# Side-chain replacements in a minibinder against a PEP-CTERM protein

The target was a PEP-CTERM sorting domain-containing protein from Gammaproteobacteria: MPVRQKHYLLTAAASCLFCTTSVNACLLTWDFTVAINTIYQDKANVIDDNIVVGTVLSGSFSYDDGLSEDSPDRDYVDRYADPNGSFTIAGLGIYDWSVSAFVVHQDSRDIVDVKGDYWSGNIYESVEIGFYDHSQSYDNGVLPVNWHNPPLPFAEIEFDYTLSLGTDPCCYDSRLSGYVSSIALHAPTDVPAPSTMLLLALGLFALSRKAKRS

The starting design was a 66-residue minibinder: DDDEERKFRIRKALFHQLENAKFKRKRHGLPIDEEKVEKIKEQIDDPLKSDVDEIEDAIFEFMYSR

Here is the predicted structure of the unmutated complex.
């Protein structure tokens, strides 16, 4: 693994303590918020009336950190499908949808797109979060592991939800769009280690004693 | 029957992706080459002549070019 990812490895190792897997790959989960920018139409009546422009929705997506592409002979697009990954946005009724990802290689940039999708009969739904990487910092066949430190401001990380009914396979029937407003690696521990608290207490004690000496 | 359902889902997913591509181009103020769109639609409707990966590449190229 790259040295740049040591922080992820420590966090992923803690996350693996809560996973039941014993393999080398760990499931990475990012918690995000999206701010809705545009609501186009809702013919399928799947977008809650309370969701308006400016609404912030919370969600998460996950995939394995060592996922291999399933399209090794393609030069332009790397496609990744992860049977262990999930995509969830409760405010849209999206729970544990299948995850796939795409890395599109252009001359001056890469495009990264993480997609969740779901079939119900002839109804197809998708969600996407994507960005451009002008530094081309992702090697061929590598998915990002650093969404919490993206190469672009969050307002340039695009979010799209789309639903297509089975009566017209060529057109969408419900759609909204927005931008990521926050994203963070899912952290199972939210309390400082005891030694950290002890060091802080010792520091405060030392400062108190110095202040009283004349 | 299972084969026909799979073909329907592939076609629907590819059309769904193509509509998303048109939409993303509009959001960025980019032109939509309708001749290229119609060519991709013809590829989707003729699954015996076009590979799914080739069609997917064409959709991504349309969406993110220029």

The site was a surface of strands and flanking loops. Binder helix 1 ran from target Trp119 and Tyr124 to an acidic patch of Glu128, Glu158 and Asp160. Helix 3 lay against target Arg74, Tyr76, Val77 and Phe102.

All structures and effects came from comparing computed models, and none was measured. Each step was judged against the template, the best design up to that point.

## Step 1: N20L/D57E

As modelled, the N20L/D57E variant may well bind more tightly than the starting design, and it became the template. Binder Asn20 had hydrogen-bonded to target Glu128, Thr162 and Arg175, whereas leucine packed against Glu128 and Asp160. At binder position 57, glutamate gave up aspartate's salt bridge to target Arg74 but reached Val77 and the backbone of Asp75 and Tyr76. Either the added packing or the longer reach could have helped.

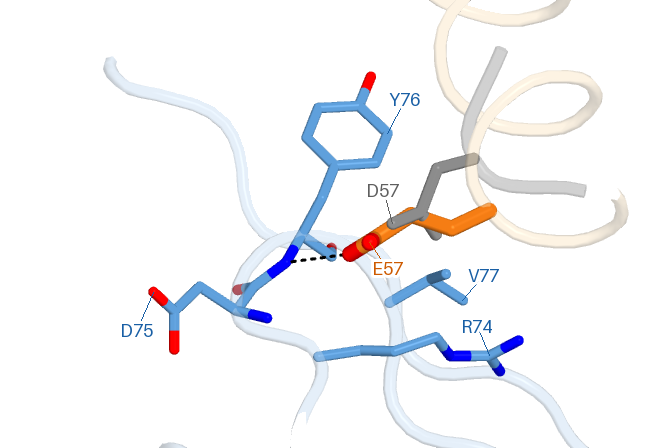
D57E beside target Arg74, Asp75, Tyr76 and Val77, with the old side chain gray, the new one orange and target residues blue. Each close-up shows one of several predicted models, with close polar atoms joined by dashes; the text follows the consensus of the predictions, so the two can differ.

## Step 2: K12Y/R27Y

K12Y/R27Y versus the template: far weaker in prediction, with no reliable placement on the target. Binder Lys12 had rested against target Trp119 and hydrogen-bonded to the Gly166 backbone, while Arg27 had formed salt bridges with target Glu158 and Asp160. Tyrosine has neither their charge nor their flexibility, so both contact points may have suffered.

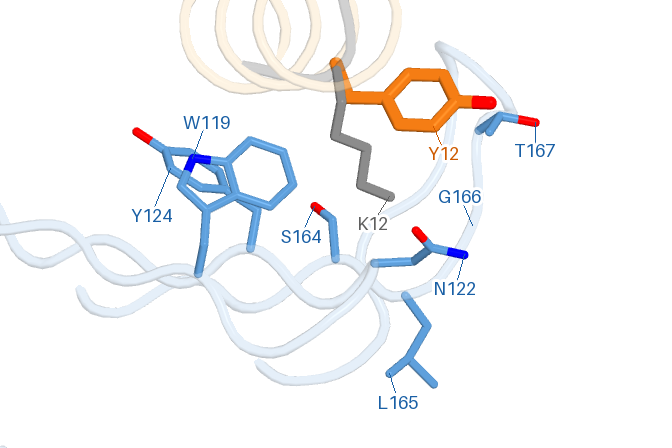
K12Y, overlaid on the template's pose, near target Trp119, Ser164 and Gly166.

## Step 3: F15N/E61R

The predicted effect of F15N/E61R was that binding became neither stronger nor weaker, so the template stayed. Binder residue 15 still touched target Pro169 without its ring, and residue 61 still touched target Tyr76 with its charge reversed. Neither contact seemed to need one particular chemistry.

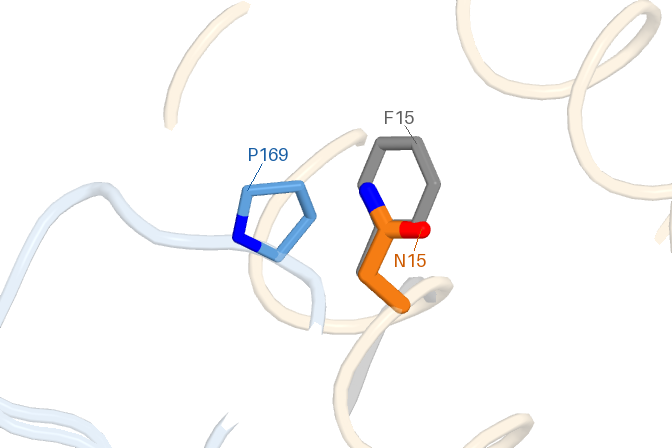
F15N beside target Pro169.

## Step 4: F15L/E19A/K24Q

The binder with F15L/E19A/K24Q was predicted to underperform the template by a wide margin. Binder Leu15 lost its hold on target Pro169, and Ala19 only grazed Cys170, where glutamate had packed. Neutral Gln24 could not keep lysine's salt bridges to target Asp113 and Glu128. The binder shifted, parting from target Trp119 and Asn122. Since position 15 had accepted asparagine, the other two replacements were likelier causes.

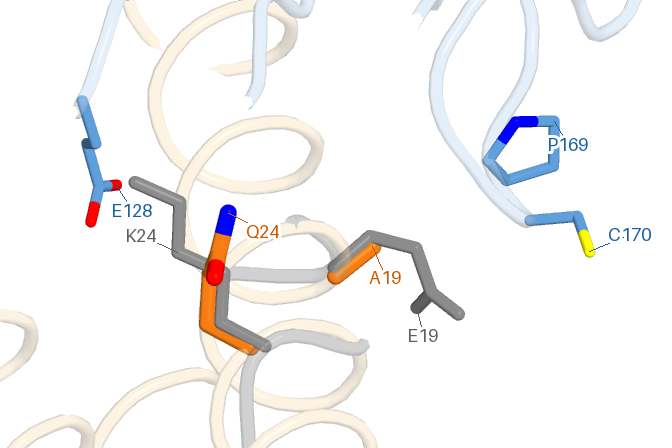
K24Q and E19A near target Glu128, Pro169 and Cys170, with the old binder overlaid on the new pose.

## Step 5: F60Y/M63R

The F60Y/M63R variant showed essentially unchanged predicted binding and was not kept. Binder Tyr60, like phenylalanine, lay against target Val77, Phe102 and Val104. Arg63 replaced a marginal methionine contact with salt bridges to target Asp113 and Glu128. However, it sat near positively charged target Lys115, and binder Lys24 lost its bridge to Asp113, so gains and costs may have cancelled.

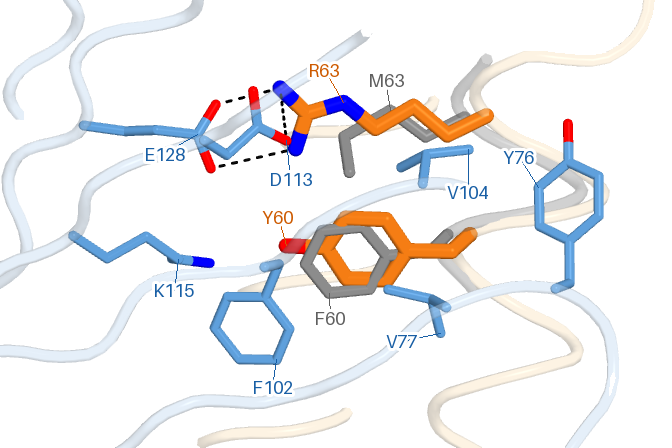
F60Y and M63R among target Val77, Phe102, Val104, Asp113, Lys115 and Glu128.

## Step 6: E19L/H28Y

Should the binder carry E19L/H28Y, its affinity would be expected to fall sharply. No dependable complex emerged. Binder Glu19 had packed against target Cys170, and His28 had hydrogen-bonded to target Glu158. Leucine removed a charge and tyrosine lengthened a hydrogen-bonding side chain, but their effects could not be separated.

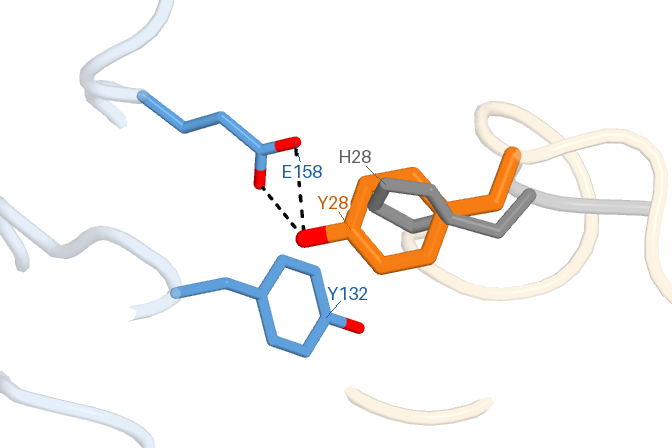
H28Y beside target Tyr132 and Glu158.

## Step 7: E19R/H28E

By prediction, the E19R/H28E variant may well bind far less tightly than the template, and its position on the target was uncertain. Glutamate in place of binder His28 would face target Glu158, inviting repulsion. Arginine in place of Glu19 would reverse the charge beside the target's Cys170 loop. Either could have contributed.

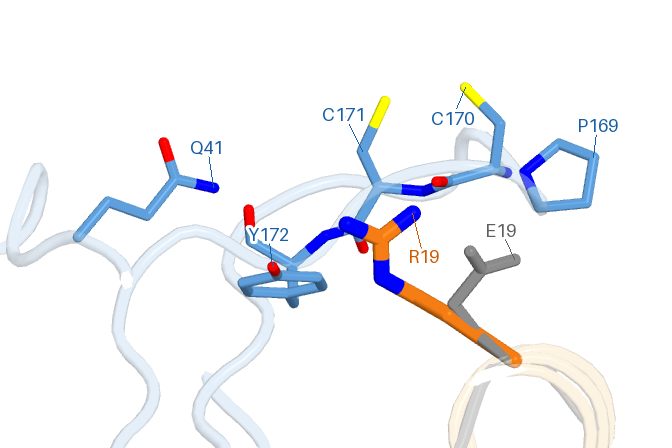
E19R, overlaid on the template's pose, near target Pro169, Cys170, Cys171 and Tyr172.

## Step 8: E19M/F60R/E61L

E19M/F60R/E61L versus the template: much weaker predicted binding, without a trustworthy pose. Binder Phe60 had covered target Val77, Phe102 and Val104, a nonpolar patch probably ill suited to arginine's charge. The acids at binder positions 19 and 61, which had touched target Cys170 and Tyr76, were also gone, so the cause was not isolated.

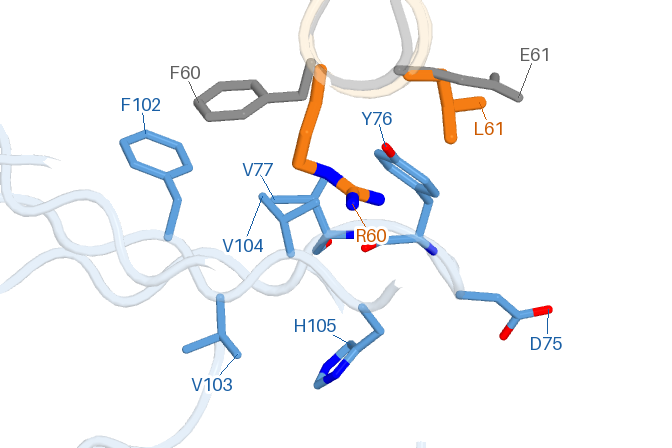
F60R and E61L, overlaid on the template's pose, near target Tyr76, Val77, Phe102 and Val104.

## Step 9: F23L/Y64N

The predicted effect of F23L/Y64N was that binding became much weaker, and the model found no convincing arrangement. Binder Phe23 had packed against target Tyr40 and Arg175. Tyr64 had covered target Val104 and Ile111 while hydrogen-bonding to Asp113. The smaller side chains probably could not fill the space these rings had occupied.

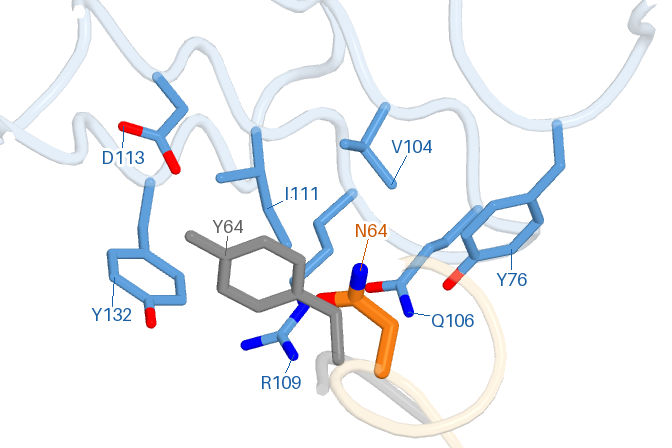
Y64N, overlaid on the template's pose, near target Val104, Ile111, Asp113 and Tyr132.

## Step 10: R9Y/E19D/E61S

The binder with R9Y/E19D/E61S was predicted to outbind the template and took its place. Binder Tyr9 kept the packing on target Trp119, though it lost arginine's hydrogen bond to the Gly121 backbone. Asp19 touched target Cys171 instead of Cys170 and gained a salt bridge to Arg175. Ser61 largely withdrew from target Tyr76. The new charge pair offered a plausible explanation, though all three replacements arrived together.

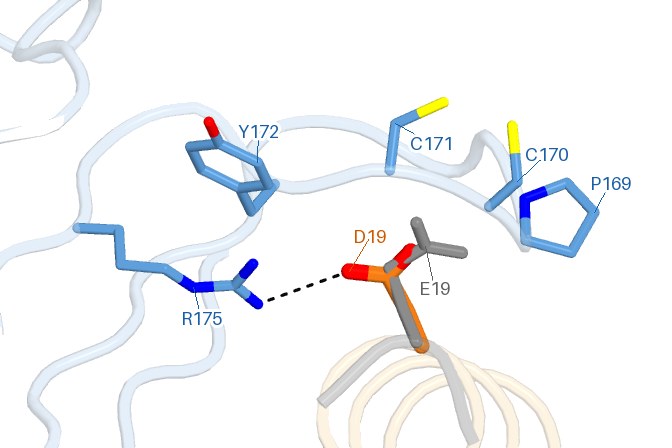
E19D beside target Cys170, Cys171 and Arg175.

## Step 11: D19E/F60Y

The D19E/F60Y variant showed reduced predicted binding and was set aside. Binder Glu19 returned to target Cys170 and lost the Arg175 salt bridge. Tyr60 kept phenylalanine's contacts and added a hydrogen bond to target Glu128. Because F60Y had been tolerated in step 5, the longer acid was the likelier cause.

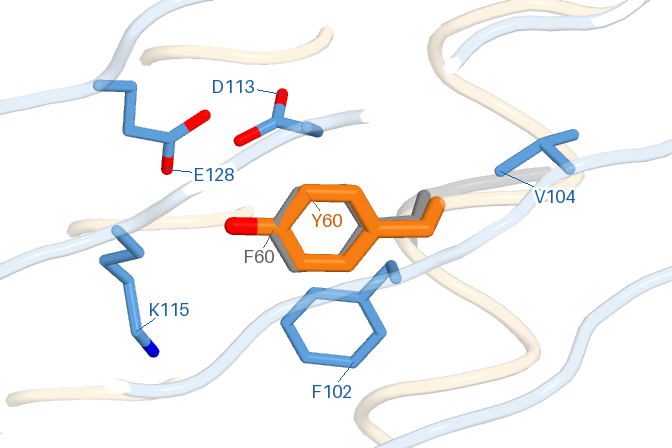
F60Y beside target Phe102, Asp113 and Glu128.

## Step 12: R27F/H28L/E57D

Should the binder carry R27F/H28L/E57D, its predicted affinity would drop steeply. It could not be placed with confidence. Nonpolar residues could not reproduce binder Arg27's salt bridges to target Glu158 and Asp160, or His28's hydrogen bond to Glu158. Shortening binder Glu57 may also have cost contacts with target Ser71 and Arg79, although the starting design had docked with aspartate there.

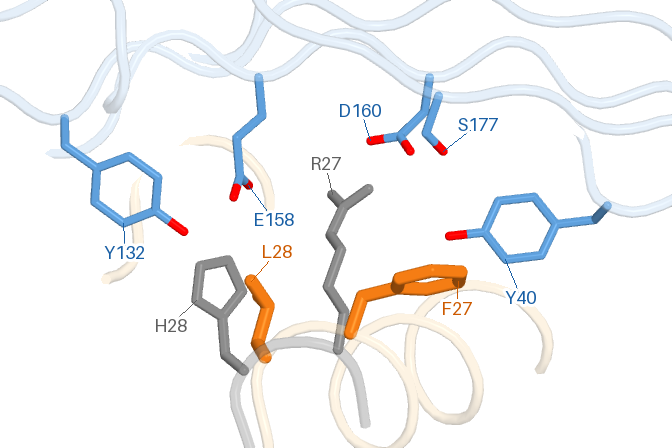
R27F and H28L, overlaid on the template's pose, near target Glu158, Asp160 and Ser177.

## Step 13: A13I/F60Y/S61R

As modelled, the A13I/F60Y/S61R variant may well bind about as tightly as the template, which was retained. Binder Ile13 added target Trp119 to alanine's contact with Tyr124. Tyr60 traded target Asp113 and Glu128 for Tyr76, Val77 and Val104, and Arg61 packed against Tyr76, which serine had only brushed. Extra contact brought no net gain here.

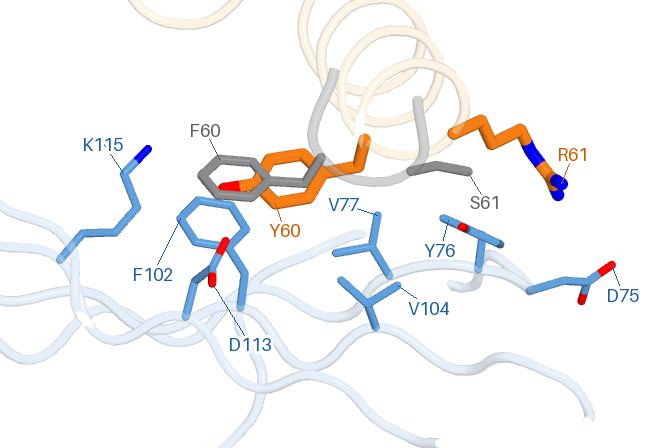
F60Y and S61R near target Tyr76, Val77, Phe102 and Val104.

## Step 14: Y9R/H16P

Y9R/H16P versus the template: far weaker in prediction, with no settled binding mode. Arginine at binder position 9 had packed on target Trp119 in earlier templates, so suspicion fell on proline. Binder His16 had packed against target Tyr124, Thr162 and Leu163 and hydrogen-bonded to Ser126 and Ser164. Proline's side chain cannot form those bonds and tends to break helices.

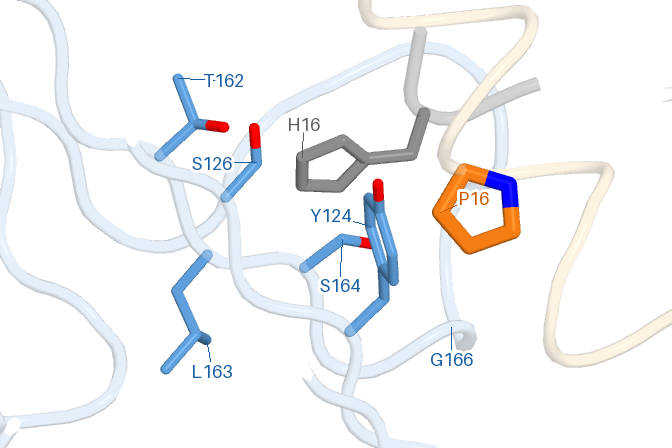
H16P beside target Tyr124, Ser126, Thr162 and Ser164.

## Step 15: K24E/E54R/M63I

The computed effect of K24E/E54R/M63I was a large loss of binding, and the complex was poorly defined. Binder Lys24 had bridged target Asp113, Glu128 and Asp160, while Glu54 had lain against target Arg74. Both charge reversals would bring like charges together. Binder Met63 had made little contact, so its replacement probably mattered less.

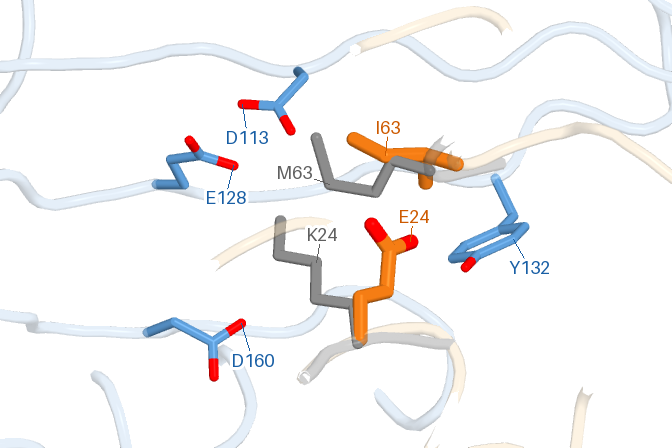
K24E and M63I, overlaid on the template's pose, near target Asp113, Glu128 and Asp160.

## Step 16: Y9K/F23N

The binder with Y9K/F23N was predicted to fall far short of the template. Binder Lys9 still packed against target Trp119. Asn23 hydrogen-bonded to target Arg175 but lost phenylalanine's contact with Tyr40. Together with step 9, this suggested a need for the ring at position 23, although neither step tested it alone.

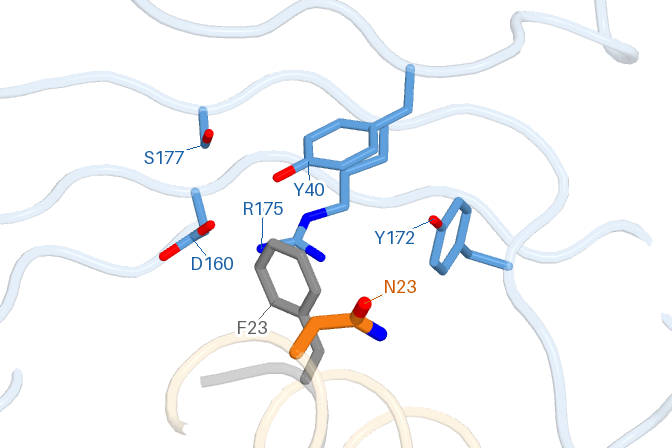
F23N near target Tyr40 and Arg175.

## The final design

The best design came from step 10. It carried R9Y/E19D/N20L/D57E/E61S and was predicted to bind better than the start, with a confidently modelled interface: DDDEERKFYIRKALFHQLDLAKFKRKRHGLPIDEEKVEKIKEQIDDPLKSDVDEIEEAIFSFMYSR

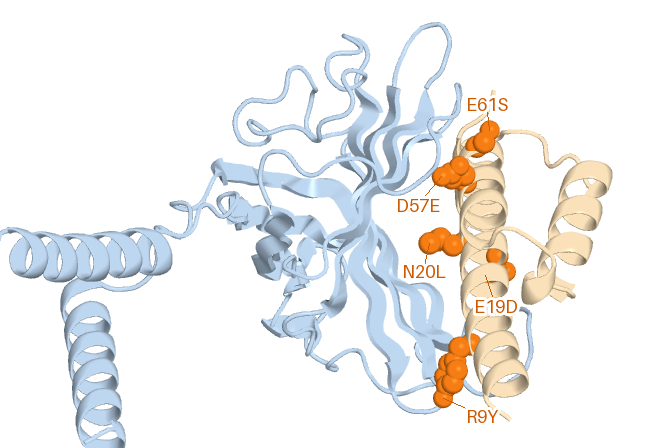
The final complex, with the target pale blue, the binder pale orange and the side chains that differ from the start as orange spheres.

## What this target wants from a binder

Since replacements always came in groups, these preferences are inferences. On helix 1, the predictions favored positive Lys24 and Arg27, with hydrogen-bonding His28, facing the target's acidic patch. They favored His16 against the target strands, Lys12 beside target Trp119, the Phe23 ring against target Tyr40, and a short acid at position 19 to pair with target Arg175. Binder Tyr9 and Leu20 each came with an improvement.

On helix 3, they favored glutamate at position 57 near target Arg74, phenylalanine or tyrosine at 60 against target Phe102, and Tyr64 over target Val104 and Ile111. Binder positions 13, 15, 61 and 63 appeared more permissive.

The predictions argued against acidic or nonpolar residues facing the acidic patch from positions 24, 27 and 28, removing the rings at 23, 60 and 64, and placing proline within helix 1.